# Mutating a nanobody against UDP-N-acetylmuramate--L-alanine ligase

The target is this ligase from Candidatus Oscillibacter excrementigallinarum, possibly just one domain of it: MAKELPYKRVVLAFQPHTYSRTAKLFDRFVEELKLADAAIVAEIYAARETNTIGISSGDLCKKVPGSVYCSNLEQVTDRLRAIAQPGDLVLTVGAGDIYRAGEALLKE

The starting binder is a 121-residue nanobody: QVQLVESGGGLVQAGGSLRLSCAASGYTSNFQYMGWFRQAPGKEREGVAAMFTIGNIPLYADSVKGRFTISRDKGKNTVYLQMDSLKPEDTATYYCAAKSKNGFGLDDLHWGQGTQVTVSS

Computed backbone of the complex, before any changes:
Amino acid sequence: MAKELPYKRVVLAFQPHTYSRTAKLFDRFVEELKLADAAIVAEIYAARETNTIGISSGDLCKKVPGSVYCSNLEQVTDRLRAIAQPGDLVLTVGAGDIYRAGEALLKE
Amino acid sequence: QVQLVESGGGLVQAGGSLRLSCAASGYTSNFQYMGWFRQAPGKEREGVAAMFTIGNIPLYADSVKGRFTISRDKGKNTVYLQMDSLKPEDTATYYCAAKSKNGFGLDDLHWGQGTQVTVSS
Repeated sequence: MAKELPYKRVVLAFQPHTYSRTAKLFDRFVEELKLADAAIVAEIYAARETNTIGISSGDLCKKVPGSVYCSNLEQVTDRLRAIAQPGDLVLTVGAGDIYRAGEALLKE
Repeated sequence: QVQLVESGGGLVQAGGSLRLSCAASGYTSNFQYMGWFRQAPGKEREGVAAMFTIGNIPLYADSVKGRFTISRDKGKNTVYLQMDSLKPEDTATYYCAAKSKNGFGLDDLHWGQGTQVTVSS
């Protein structure tokens, strides 16, 4: 993967994990989303939480002009297929199988 | 108005270790990643390792995986490359680079002056 450096664009697909964590880390998520050349934000993965806070990934998108909200992972895949170009690095961060790797990287 | 200053290069025997540092100054707030490239005489410059600001995600060339480790300090303006188990084929000039958002190819890459790493057998 480093052989293909430098990448022309960084495309980020992000799914936040849980409502409470998203509220706690909101500003950090906004800052990271703004660094991408294209950002796709999937709806918060609730896990076992109820959304008593009333937060959504739409709130993140409001803070990141040009970002795209997707209500499910199928929409994320469709959007990625539509926008990905040769020379792009596509980062998928957040919940699911990739979530475990992302959490380990965030702790370091 | 970005400056990248490398340090830590030198001469080392095969199997040895070196640690490269790169300090960035100036307008650094929009870096998507900082990393290391290298170029041996007569060869093209190649990516070695990069640390992406998003998620603090490291990437490595296959030829250095398990031997090199990229890291970043808490301030996020300095990256390090720990190079262990060095081989003569790692001999090259190592360049620090930083990529700003809104890049089109290499025009948005900022480069250091390079530091020589020589690995003797």

Numbering is sequential along each chain, with no antibody scheme. The site combines the target's N-terminal stretch (M1 to K8), a hydrophobic strand surface (V10, L12, L89, L91) and a helix end running into a loop (E32 to D37). Initially, binder Y33 and framework F37 meet the N-terminal stretch, CDR2 covers the strands, and binder Q32, K101 and N102 hydrogen-bond around the helix end.

Every structure and effect here comes from computational prediction, not measurement. Each step is compared with the best design so far.

## 1. F104G and G105S

With F104G and G105S in CDR3, the binder is predicted to bind better. Neither old residue has a steady contact, while both new ones brush target K8. Binder K99 gains a hydrogen bond to the K8 backbone, though binder N102 loses its bond to target D37. Shedding an unused ring may let the loop settle closer. Both mutations carry forward.

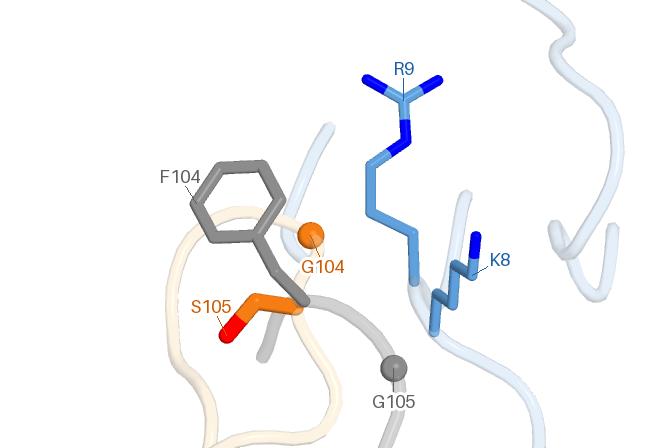
F104G and G105S near target K8 and R9, with old side chains gray, new ones orange and target residues blue. Here and below, any dashes link polar atoms that lie close in one sampled model; the text counts only contacts that most of the models share.

## 2. Y33W, G55L and G104E

The predicted binding call for Y33W, G55L and G104E is a large loss. The model cannot place the binder reliably, so there are no new contacts to read. Added bulk could disturb the hydrogen bonds from binder Y33 to target Y7 or binder G55 to target E32.

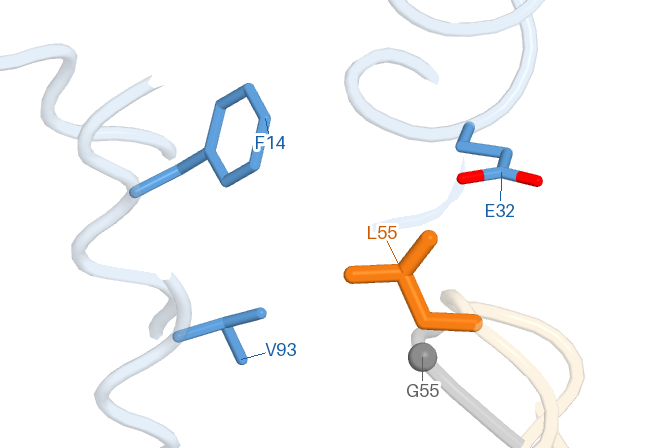
G55L with target F14, E32 and V93.

## 3. G103Y and L109A

The G103Y/L109A variant, modelled with the target, looks like a much weaker binder. Binder position 103 loses its backbone hydrogen bond to target D37, and alanine no longer reaches target P6 as leucine does. Binder Y33 also loses its hold. Either CDR3 mutation could be responsible.

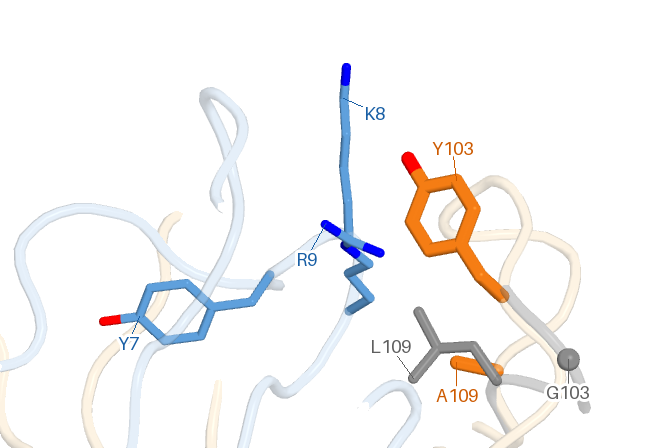
G103Y and L109A with target Y7, K8 and R9, the old binder overlaid on the new pose.

## 4. F31Y and G104W

With F31Y and G104W, we expect worse binding. Binder position 31 still only grazes target L35. The tryptophan rests against target K8, but binder Y33, F37 and F52 each lose a contact with target P6 or Y7. One new contact seems to cost several established ones.

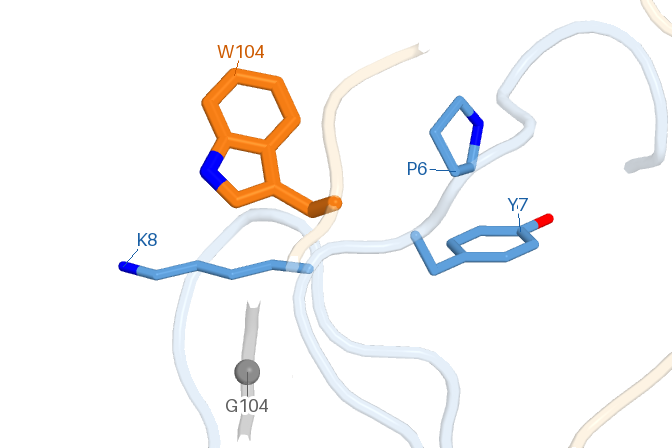
G104W with target P6, Y7 and K8, the old binder overlaid on the new pose.

## 5. N30D and I54A

For N30D and I54A, the computed call is essentially no change. Binder position 30 remains peripheral. In CDR2, I54 touches target L12, L35, A36 and L91, whereas alanine settles only against E32. New contacts from binder Y33 to target V10 and binder F52 to target L91 may compensate. Neither mutation is kept.

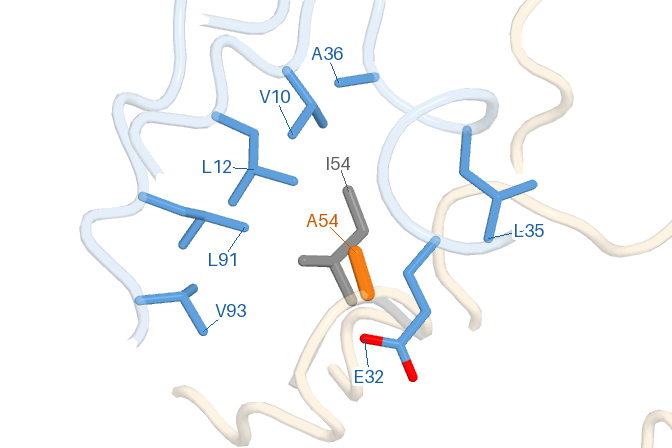
I54A among target V10, L12, E32, L35, A36, L91 and V93.

## 6. S29G and G104D

The modelled S29G/G104D variant seems to bind about equally well. Binder position 29 has no steady contact before or after, and D104 gives up glycine's light ones. Binder N102 gains hydrogen bonds to target K8 and D37 while binder K99 and K101 lose contacts, plausibly an even trade. Neither is kept.

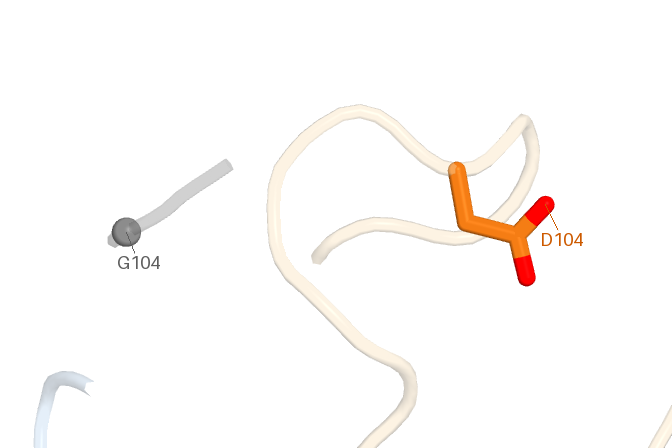
G104D, with the old binder overlaid on the new pose and no target residue close enough to draw.

## 7. A50V and G104Y

Make A50V and G104Y, and predicted binding gets worse. Valine meets target L5 just as alanine does, and tyrosine only skims the residues glycine already reaches. Target Y7 gains contacts, but its backbone bond to binder Y33 goes, as does binder F37's contact with target P6. Step 4 shows those same losses, so a ring at 104 may unsettle this region.

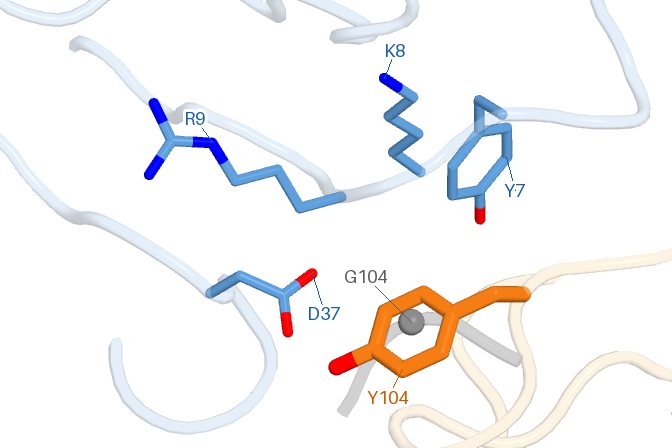
G104Y with target Y7, K8, R9 and D37, the old binder overlaid on the new pose.

## 8. Q32Y, K101R and G103R

The computed call for Q32Y, K101R and G103R is a large loss, and no trustworthy pose emerges. All three original residues hydrogen-bond to the target's K34 to D37 segment. Larger side chains may not fit that network, even with arginine's charge suiting the aspartate.

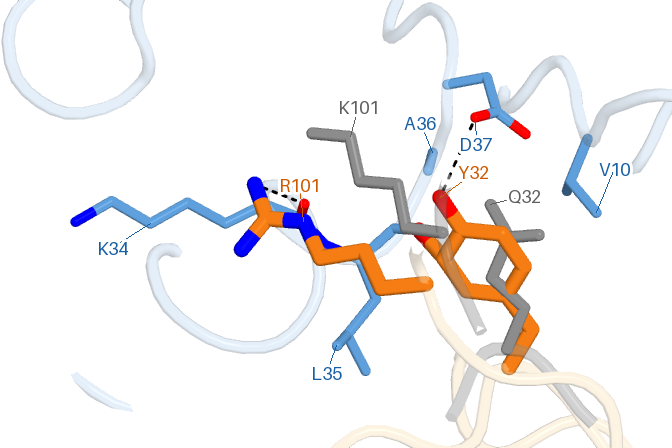
Q32Y and K101R with target V10 and K34 to D37.

## 9. Y33F and I57D

In the model, the Y33F/I57D variant appears to bind far more weakly. Phenylalanine keeps the contact with target L5, but lacks tyrosine's hydroxyl and loses the bond to the target Y7 backbone. In CDR2, aspartate gives up isoleucine's contact with target L91, where a charge is a poor match. Both could matter.

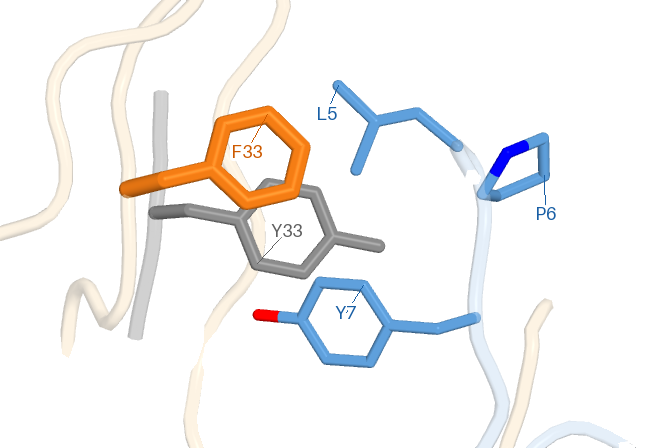
Y33F with target L5, P6 and Y7.

## 10. F31I and K101L

With F31I and K101L, binding is predicted to improve. Binder position 31 still grazes target L35. Leucine gives up lysine's hydrogen bonds to the target K34 and A36 backbone but stays against L35 and D37, and binder G104 gains a backbone bond to D37. Lysine's bonds are apparently dispensable, perhaps because they barely repay stripping water from its charge. Both mutations carry forward.

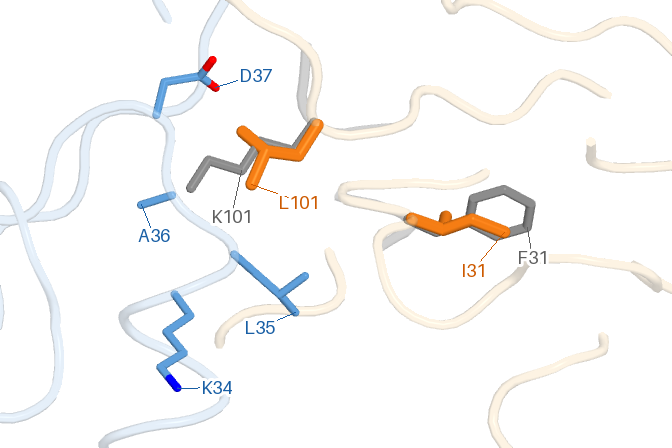
K101L and F31I with target K34 to D37.

## 11. F52V, T53S and N102S

The predicted call for F52V, T53S and N102S is a gain. Binder F52 touches target Y7, V10, L89 and L91, while valine keeps only L89. Position 53 loosens its contact with target L35, and S102 newly brushes target K8 and D37. Binder Y33 now leans on target Y7, so smaller residues may allow better seating, though the contacts alone do not explain the gain. All three carry forward.

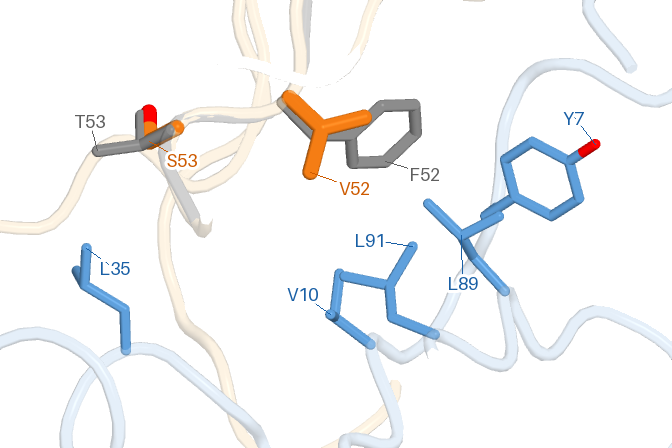
F52V and T53S with target Y7, V10, L35, L89 and L91.

## 12. I31P and S102Y

The I31P/S102Y variant is modelled as a much weaker binder. Both positions lose their light contacts, with target L35 and with target K8 and D37 respectively. That seems too little to explain the drop. Proline may distort CDR1, or tyrosine may hinder CDR3.

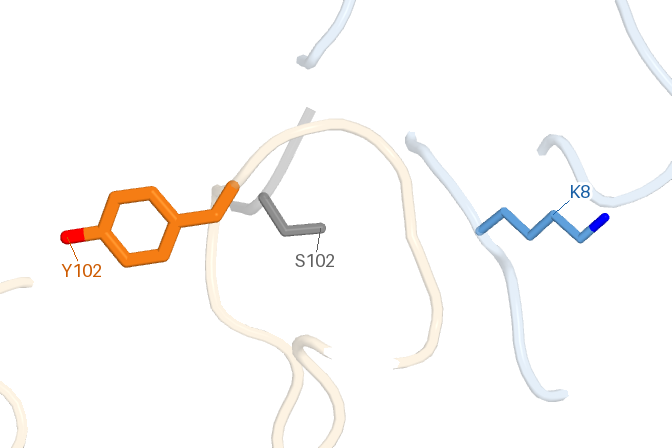
S102Y with target K8.

## 13. Y33L and G104Y

With Y33L and G104Y, expect far worse binding. Leucine still touches target Y7 but loses both the hydrogen bond and target L5, while Y104 finds no steady partner. The pose shifts, and binder L106 leaves target P6 and K8. The N-terminal stretch seems to have lost its anchoring.

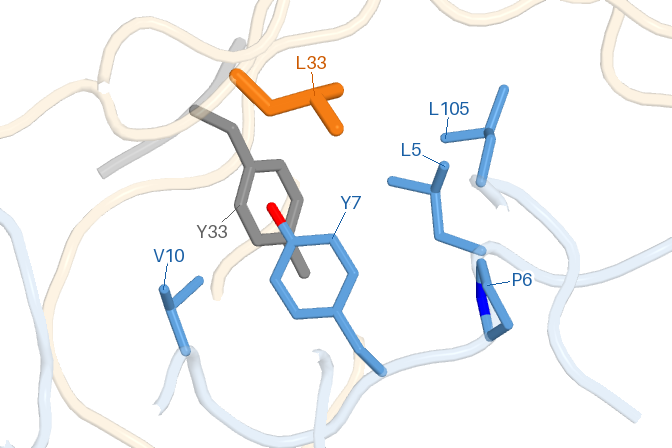
Y33L with target L5, P6, Y7, V10 and L105.

## 14. Y33H, I57T and G104V

The computed call for Y33H, I57T and G104V is a large loss. Histidine keeps the bond to target Y7 but misses L5. Threonine only skims target L91, and V104 has no steady contact. Together with step 9, this suggests binder position 33 needs both the bond and the L5 contact, although it is never mutated alone.

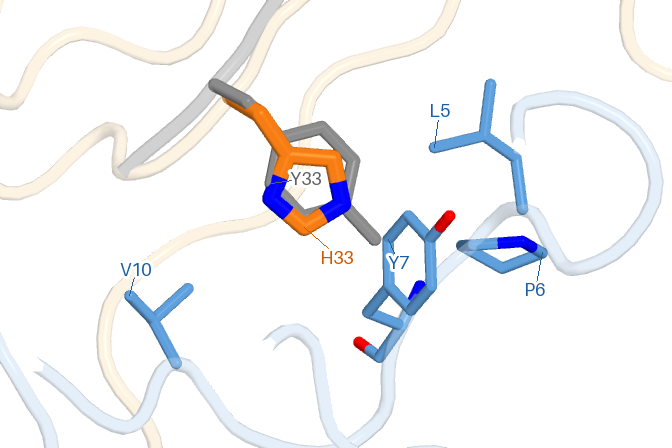
Y33H with target L5, P6, Y7 and V10.

## 15. N30L and S53G

The modelled N30L/S53G variant looks much weaker, with no dependable placement on the target. Both original residues only graze the helix around target L35, so contacts do not explain this. A change in CDR1 or CDR2 shape is one possibility.

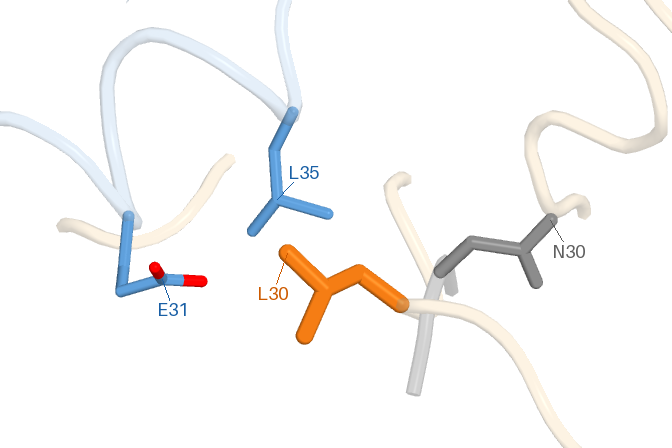
N30L with target E31 and L35, the variant overlaid on the earlier design's pose.

## 16. L101E and G103S

With L101E and G103S, the binder is predicted to bind worse. Both CDR3 positions lose hold of target D37. Glutamate may be repelled by that aspartate, and serine may disfavor the backbone shape that lets glycine hydrogen-bond to it.

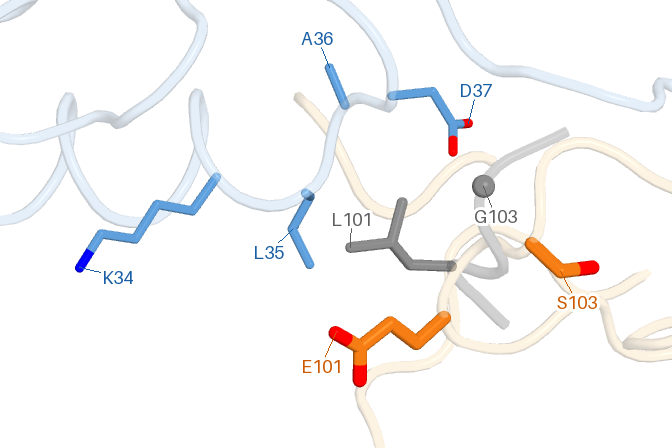
L101E and G103S with target K34 to D37.

## 17. I54L and S105N

For I54L and S105N, the predicted call is a loss. Leucine keeps target L12, A36 and L91 but swaps L35 for E32, and binder G55 loses its backbone bond to E32. Asparagine brushes target K8 as serine does. Given step 5's tolerance of alanine, leucine's shape may be intrusive, or S105N may be the cause.

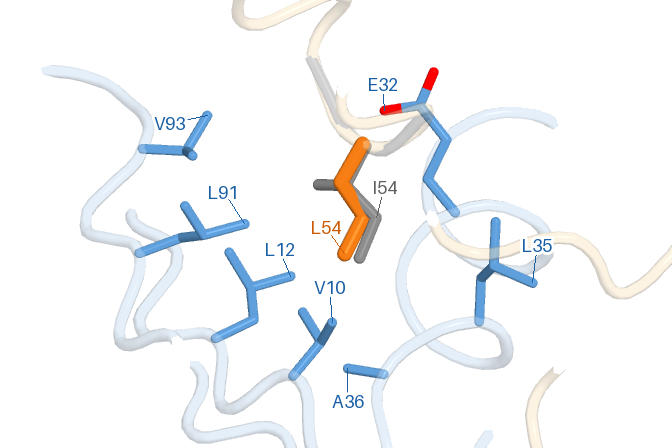
I54L among target V10, L12, E32, L35, A36, L91 and V93.

## 18. V52I and L101Q

The V52I/L101Q variant seems no different in modelled binding. Isoleucine adds a contact with target L91. Glutamine trades leucine's contact with target D37 for hydrogen bonds to the K34, L35 and A36 backbone. The extra contacts bring no clear benefit, and neither mutation is kept.

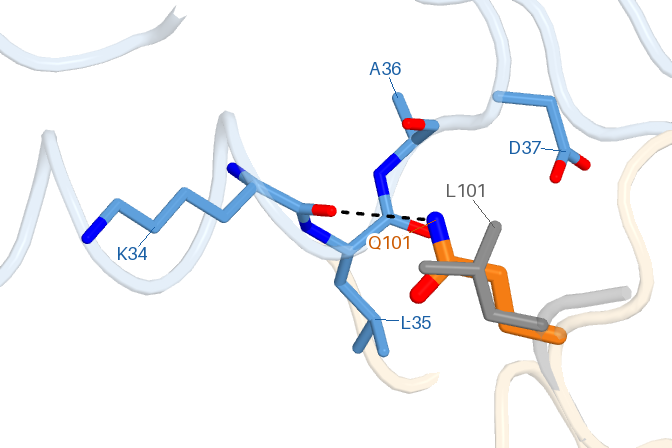
L101Q with target K34 to D37.

## What this target wants

The overall best design comes from step 11 and carries F31I, F52V, T53S, K101L, N102S, F104G and G105S. Its modelled interface is confident, and its predicted binding is far better than the start's.

Its sequence is: QVQLVESGGGLVQAGGSLRLSCAASGYTSNIQYMGWFRQAPGKEREGVAAMVSIGNIPLYADSVKGRFTISRDKGKNTVYLQMDSLKPEDTATYYCAAKSLSGGSLDDLHWGQGTQVTVSS

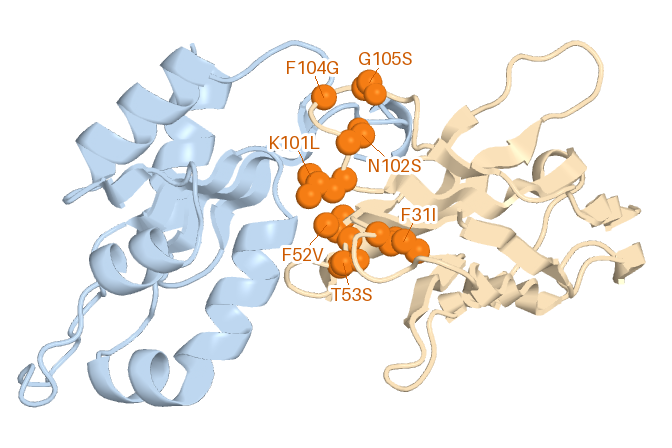
The whole final complex, target pale blue and binder pale orange, with side chains that differ from the start as orange spheres.

Mutations always come in groups here, so single-position preferences are inferences. Along the target's N-terminal stretch, the predictions favor tyrosine at binder position 33, reaching both target L5 and the Y7 backbone. Binder F37, A50, L106 and L109 supply nonpolar contacts around target L5 and P6, binder K99 bonds to the target K8 backbone, and binder D62 forms a salt bridge with target K3.

Around target D37, they favor keeping binder Q32 and G103 as hydrogen-bond partners, an uncharged leucine or glutamine at 101, and small residues at 102, 104 and 105, with aspartate tolerated at 104. Over the strands, they favor valine or isoleucine at binder position 52 and isoleucine at 54, where alanine is also tolerated, with G55 bonding to target E32.

The predictions disfavor variants that replace binder Y33 or G103, put rings at 102 or 104, or add acids at 57 or 101. Extra contacts alone are a poor guide to predicted binding at this site.